# Side chains at the interface of a PilR minibinder

The surface that this binder covers is a largely nonpolar helical face with charged residues at either end, together with the loops beside it. It belongs to PilR, a type IV fimbriae expression regulatory protein from Bacteroidota. The binder is a helical miniprotein of 65 residues.

Target sequence, possibly a single domain: MKEQILVVDDEVEICLLLSGMLKKMGFAVTYAHSVSEGLEKLIENNYDIVFLDLNLPDGLGFHLIPEVKKTNPDAKVIIISAYDGNVERQRASSEGASFFIPKPFNKKMIVNALEELEISHSSHNS

Starting binder: PTEEEKFRARFDNILALYVENFDDLSEEEKQEKLDRMRAEAASVDFKEAKRLKADVVDEIAAMLN

The predicted pose of the binder on its target:
């Protein structure tokens, strides 16, 4: 069974590259470029994992976290952000984010985040 | 940071991710390709760097279709 991933980032290149990487890993991937487009995708489908940029053209990505959790309370939210401070990291955690990846990022950081989340799922189920 | 500085930082991350898509290359060959692309990007002005990025984006789109 393929897990469903939503990638929300206004940089088209990031969406394309991250989607390709994740599809090669066996995931089904959808992407959106704004808060409003992300909300549309959440209405249309449920996602197991959401990669979320904080700086979006129509608002802060934090606003999507509650909506992700409403549609799937078990969804894991991974924040990807440039030039973040401890305040942004702590706000992301308090809003329910499962992991934080700074930009610039690489494949190893993505793999590590996914492994951590799978370990958390396995521990929860055990 | 200036608009050019922001652009170049973003382009650098795109290049690093882009070379990861060449599954036939060794890690050393990926690093060599990345180094060449970074050097080319650094050798051109902002206007040309934008054109170079557009070419890379077109390649990415073709690879992932």
């Amino acid at each position: 069974m393929k897990e469903q991933i939503l990638v929300v980032d206004d940089e088209v290149e990031i969406c394309l590259l991250l989607s390709g990487m994740l599809k090669k890993m066996g995931f089904a991937v959808t992407y959106a470029h704004s808060v409003s487009e992300g909300l549309e995708k959440l209405i249309e489908n449920n996602y197991d994992i959401v990669f979320l940029d904080l700086n979006l053209p129509d608002g802060l990505g934090f606003h999507l976290i509650p909506e992700v959790k409403k549609t799937n309370p078990d969804a894991k939210v991974i924040i990807i952000s440039a030039y973040d401070g401890n305040v942004e990291r702590q706000r992301a955690s308090s809003e329910g984010a499962s992991f934080f990846i700074p930009k610039p990022f690489n494949k190893k950081m993505i793999v590590n985040a996914l492994e951590e989340l799978e370990i958390s799922h396995s521990s929860h189920n055990s | 940071p200036t608009e050019e500085e922001k652009f170049r930082a973003r382009f650098d991350n795109i290049l690093a991710l882009y070379v990861e898509n060449f599954d036939d290359l060794s890690e050393e060959e990926k690093q060599e390709k990345l180094d060449r692309m970074r050097a080319e990007a650094a050798s051109v002005d902002f206007k040309e760097a934008k054109r170079l990025k557009a070419d890379v984006v077109d390649e990415i789109a073709a690879m992932l279709n």

All structures and effects described here are computed predictions, not measurements. Each mutant carries one replacement in the binder and is compared with the current lead, the best design up to that point, beginning with the starting binder.

## Along the binder's first and third helices

Binder L64, near the end of helix 3, rests against target L16 and L17. Is the L64N mutant predicted to bind more tightly than the starting design?

No, about as tightly, so the replacement is not kept. The asparagine only grazes target L16, while binder N21 gains a backbone hydrogen bond to target K24. That bond may offset the lost packing, or the tip of helix 3 may contribute little in this design.

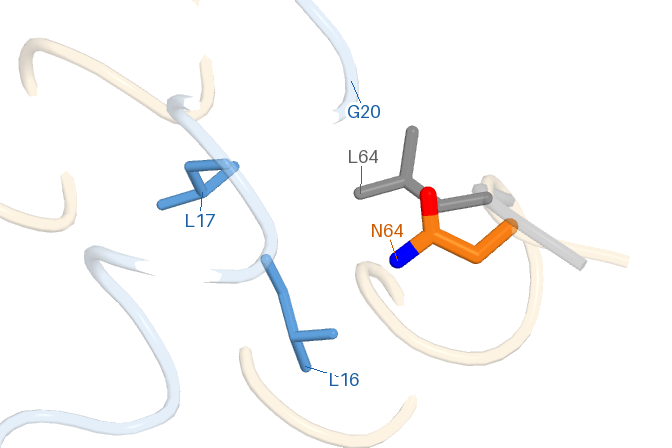
L64N beside target L16, L17 and G20, with the old side chain in gray, the new one in orange and target residues in blue. Each close-up shows one of several predicted models, with close polar atoms joined by dashes; a bond that most other predictions lack is treated as absent in the text.

Binder L17, in helix 1, sits against target L17, F105 and N106. True or false: the L17M mutant is expected to bind less tightly than the current lead.

True, its predicted binding is weaker, and leucine stays. The mutant cannot be placed reliably on the target, so its contacts are unknown. Methionine is also nonpolar but is longer and more flexible, which suggests that the site prefers leucine's compact, branched shape.

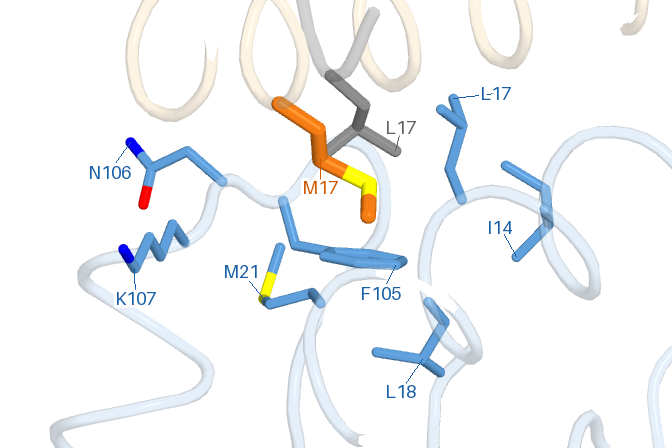
L17M among target residues including L17, M21, F105 and N106.

Binder Y18, the next residue in helix 1, only brushes target L17. Should Y18M be considered a predicted gain in binding?

No, it is computed to be neutral, and the lead is unchanged. Methionine makes the same glancing contact, and binder N21 loses its hydrogen bond to target K24. Neither side chain seems to reach far enough into the interface to matter much.

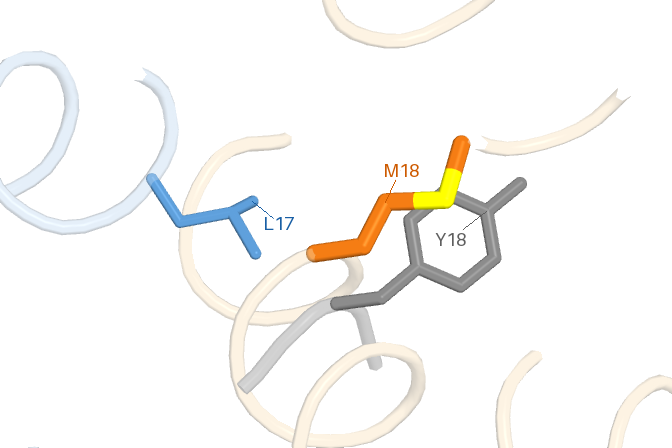
Y18M next to target L17.

Binder N13, in helix 1, lies against target P104 and forms a hydrogen bond to the backbone of target F105. Is modelled binding enhanced by N13D?

No, it is diminished, and the mutant is set aside. No dependable bound arrangement emerges. Aspartate is close to asparagine in size, but its side chain is charged and cannot donate a hydrogen bond, and either difference could be costly against this target loop.

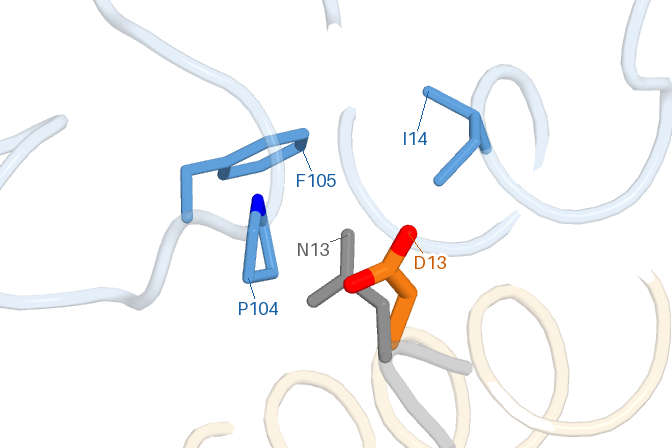
N13D, laid onto the earlier design's pose, with target I14, P104 and F105.

Binder E20, further along helix 1, makes only slight contact with target K107. Does the E20T mutant bind more tightly than the current lead in the prediction?

No, it is predicted to bind less tightly, so glutamate stays. The mutant's position on the target is uncertain. Glutamate may attract the lysine even without close contact, and threonine, which branches near the backbone, may also suit the helix less well.

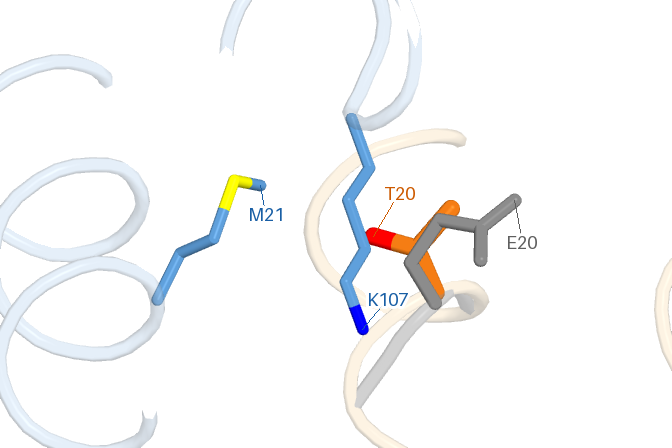
E20T, superimposed on the earlier design's pose, with target M21 and K107.

Binder N13 still touches target P104 and bonds to the backbone of target F105. True or false: the N13W mutant is predicted to bind less tightly than the current lead.

False; it is predicted to bind far more tightly, and it becomes the current lead. Tryptophan keeps the hydrogen bond and spreads across target I14, K103, P104 and F105. Elsewhere, binder N21 now meets target G20 and bonds to the backbone of target L17 and M21, while binder L17 loses contact with target N106. The likely advantage is that tryptophan offers a broad nonpolar face while remaining able to donate a hydrogen bond.

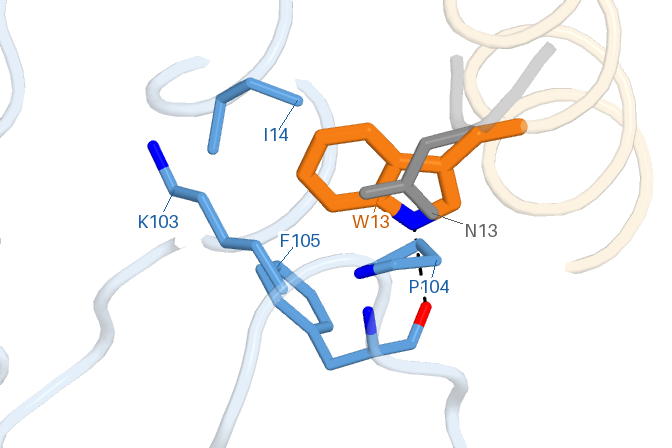
N13W with target I14, K103, P104 and F105.

## The target's helical face and its charged ends

In the lead carrying W13, binder L64 leans on target L17. Should L64N count as a predicted gain in binding in this setting?

No, it is computed to lose binding and is not kept. Asparagine forms a hydrogen bond to the backbone of target L16. However, binder E20 loses its packing against target K107, and binder N21 loses both its contact with target G20 and its bond to target L17. This replacement is neutral in the starting design, so the leucine's value seems to depend on how the rest of the binder is seated.

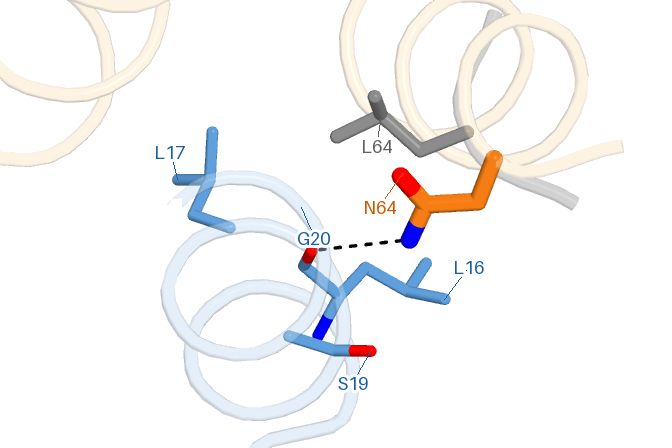
L64N with target L16, L17, S19 and G20.

Binder R10, in helix 1, forms a salt bridge with target E11. Is predicted binding enhanced by R10K?

No, it is greatly diminished, and arginine stays. Lysine still bridges to target E11, while binder N21 loses contact with target G20 and binder K30 moves away from the like-charged target K107. These changes do not readily explain so large a loss. Arginine's longer reach and broader charged group may matter beside target E11 and E13.

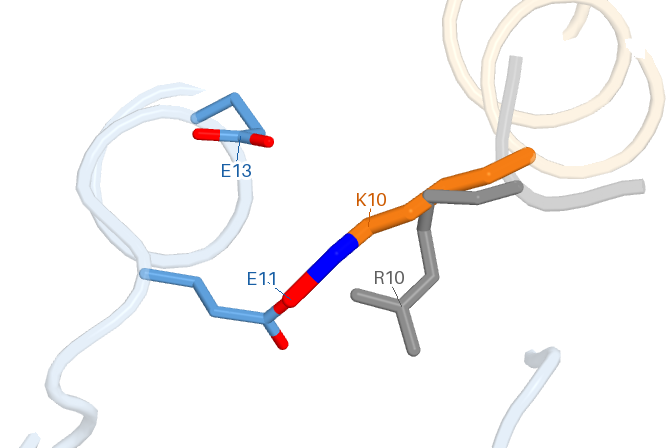
R10K near target E11 and E13.

Binder N21, at the end of helix 1, touches target G20, bonds to the backbone of target L17 and M21, and makes a backbone hydrogen bond to target K24. Is the N21L mutant expected to bind more tightly than the current lead?

Yes, its predicted binding is tighter, and N13W/N21L becomes the lead. Leucine gives up the bonds to target L17 and M21 but nestles against target G20, M21 and K24, keeping the backbone bond to that lysine. Binder L64 also reaches target G20, while binder I14 parts from target I14. Because glycine has no side chain, it probably leaves a shallow hollow that a nonpolar group fills better than an amide.

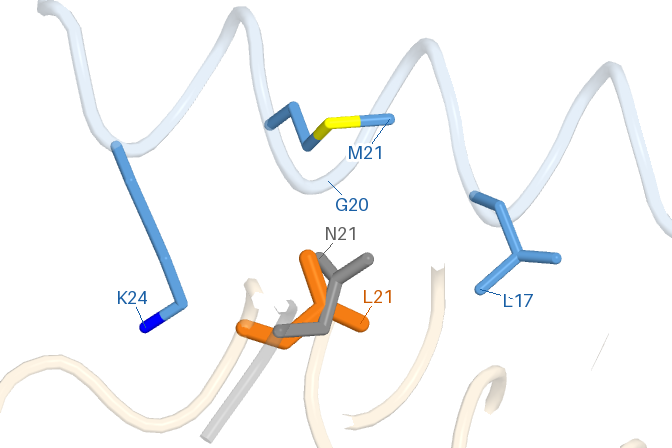
N21L with target L17, G20, M21 and K24.

Binder L17 now contacts target L17, M21, F105 and N106. True or false: the L17F mutant has weaker modelled binding than the current lead.

True, it is predicted to be much weaker, and leucine is retained. Phenylalanine touches the same target residues, but binder W13 loses contact with target K103. The larger, rigid ring may crowd the site and disturb the tryptophan one helical turn away.

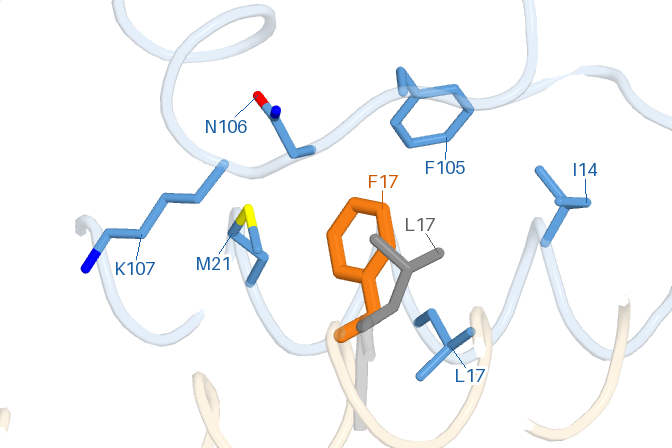
L17F among target residues including L17, M21, F105 and N106.

Binder D23, in the loop after helix 1, forms a salt bridge with target K24. Should D23K be considered a gain-of-binding mutant in the prediction?

No, it is expected to lose binding, so aspartate stays. The new lysine lies against target K24 with no salt bridge. Repulsion between the two positive side chains is a plausible cause.

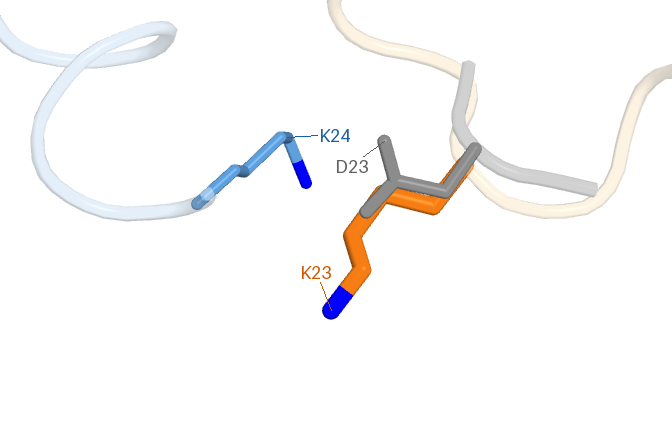
D23K beside target K24.

Binder L21 covers target G20, M21 and K24, with a backbone hydrogen bond to the last of these. Does L21A enhance computed binding?

No, it sharply diminishes it, and the lead stands. Alanine keeps the backbone bond but none of the packing. Binder I14 regains contact with target I14, while binder E20 and K30 draw away from target K107. Since both alanine and asparagine rank below leucine, this position appears to need bulk as well as nonpolar character.

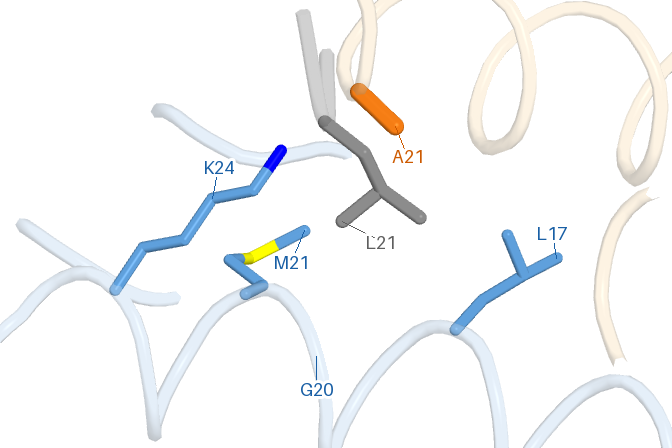
L21A with target L17, G20, M21 and K24.

## The central patch and the neighboring target loop

Binder I60, in helix 3, presses against target L16 and L17. Is the I60V mutant predicted to bind more tightly than the current lead?

Yes, more tightly, and the replacement joins N13W/N21L in the lead. Valine touches the same two leucines, so the contacts do not explain the gain. A side chain shorter by one carbon may let the helices settle together more comfortably.

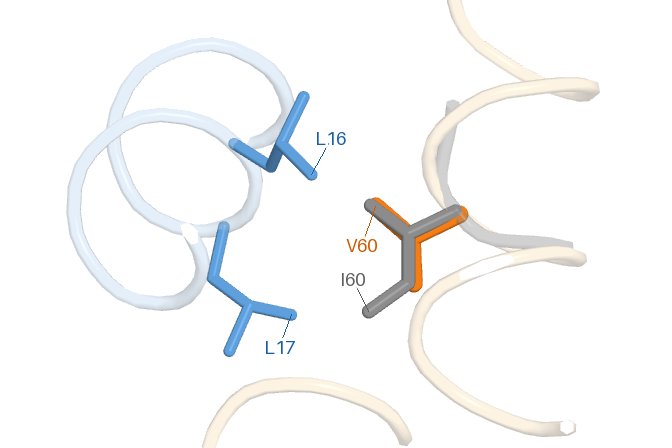
I60V beside target L16 and L17.

With V60 in place, binder L17 touches target L17, M21 and F105. True or false: L17F is predicted to weaken binding in this design.

True, and again by a wide margin, so leucine remains. Phenylalanine keeps those contacts and adds target L18, and binder L64 reaches target S19, but binder W13 once more loses target K103. The repeated pattern supports the idea that the ring disturbs the tryptophan, and it shows that touching more residues need not mean a better fit.

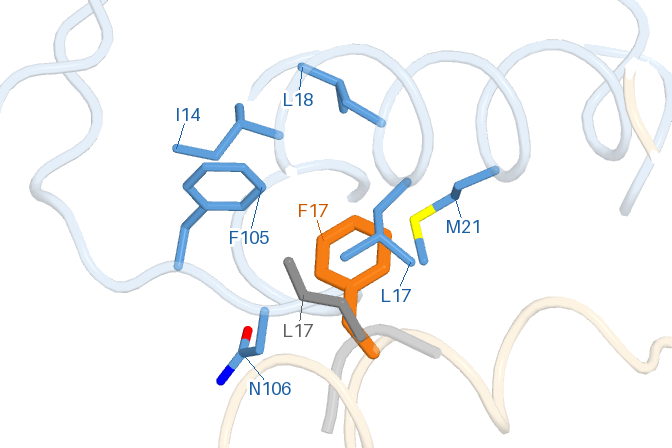
L17F among target residues including L17, L18, M21 and F105.

Binder W13 lies across target I14, K103, P104 and F105 and bonds to the backbone of that phenylalanine. Should W13I be regarded as a predicted gain in binding?

No, it brings a large computed loss and is not kept. The mutant has no trustworthy placement on the target. Isoleucine has neither a broad ring nor a side-chain hydrogen bond donor, so nonpolar character alone seems insufficient here.

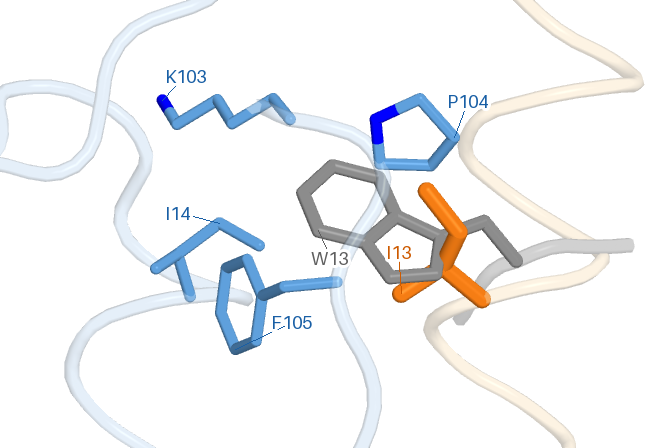
W13I with target I14, K103, P104 and F105.

## The charged rim

Binder D23 remains paired with target K24 in a salt bridge. Is predicted binding enhanced by D23N?

No, it is essentially unaltered, and the lead keeps aspartate. Asparagine rests against target K24 without the charge pairing. The bridge therefore looks dispensable, and the cost of D23K more likely comes from adding a positive charge than from removing a negative one.

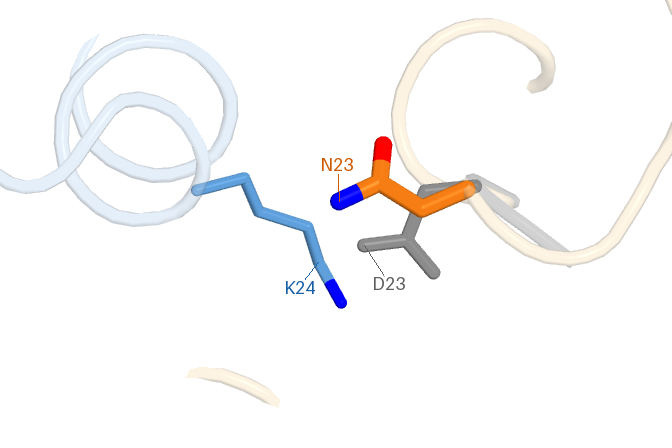
D23N beside target K24.

Binder K53, in helix 3, forms a salt bridge with target E13. Is the K53L mutant expected to bind more tightly than the current lead?

No, about as tightly, so lysine stays. Leucine makes no consistent contact with the target. Salt bridges at the edge of an interface often contribute little because water competes for both charges, which may be the case here.

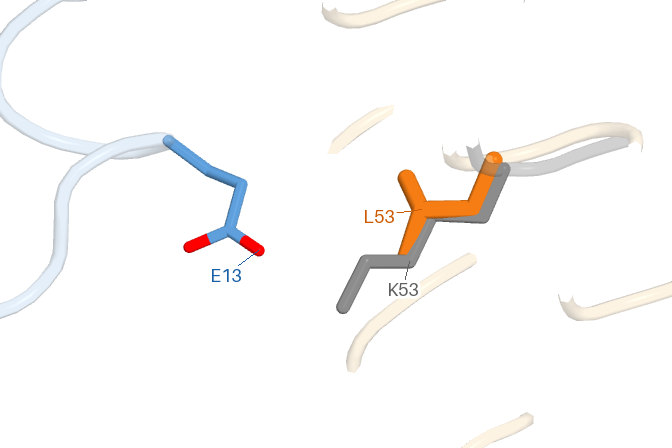
K53L near target E13.

Binder V57, one turn along helix 3, sits against target E13. True or false: the V57T mutant is predicted to bind less tightly than the current lead.

False; computed binding is roughly equal, and the lead is unchanged. Threonine keeps the contact, although binder R10 loses a salt bridge with target E13. Threonine resembles valine in shape, and its hydroxyl is probably easy to accommodate beside a charged residue.

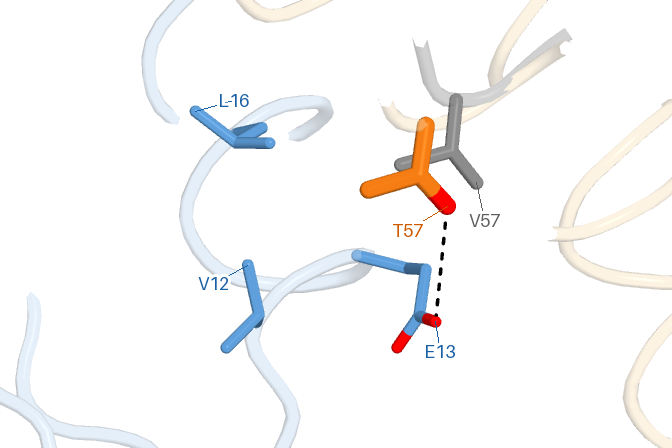
V57T with target V12, E13 and L16.

## The interface as a whole

The best design overall is N13W/N21L/I60V. It ranks far above the starting binder, and its interface is predicted with confidence.

Final binder: PTEEEKFRARFDWILALYVELFDDLSEEEKQEKLDRMRAEAASVDFKEAKRLKADVVDEVAAMLN

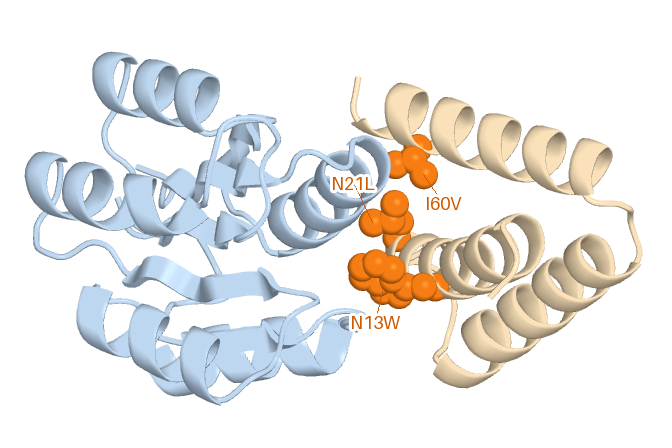
The final complex, with the target in pale blue, the binder in pale orange and the N13W/N21L/I60V side chains as orange spheres.

The predictions favor an interface carried mainly by the binder's first helix. Position 13 does best with tryptophan, which covers target I14 and the K103 to F105 loop while bonding to the loop's backbone. Position 17 favors leucine against target L17, M21 and F105, and position 21 favors another leucine over target G20, M21 and K24. On either side, the preferred residues are arginine at 10, facing target E11 and E13, and glutamate at 20, near target K107. Helix 3 adds nonpolar support around target L16, with valine at 60 and leucine at 64.

The replacements to avoid are aspartate or isoleucine at binder position 13, methionine or phenylalanine at 17, and a small or polar side chain at 21. The predictions also disfavor lysine at 10 or 23, threonine at 20 and, once W13 is present, asparagine at 64. Binder positions 18, 53 and 57 each tolerate the one replacement tried, and 23 accepts a neutral amide. On this surface, predicted binding depends more on the size and shape of the central side chains than on keeping every salt bridge at the rim.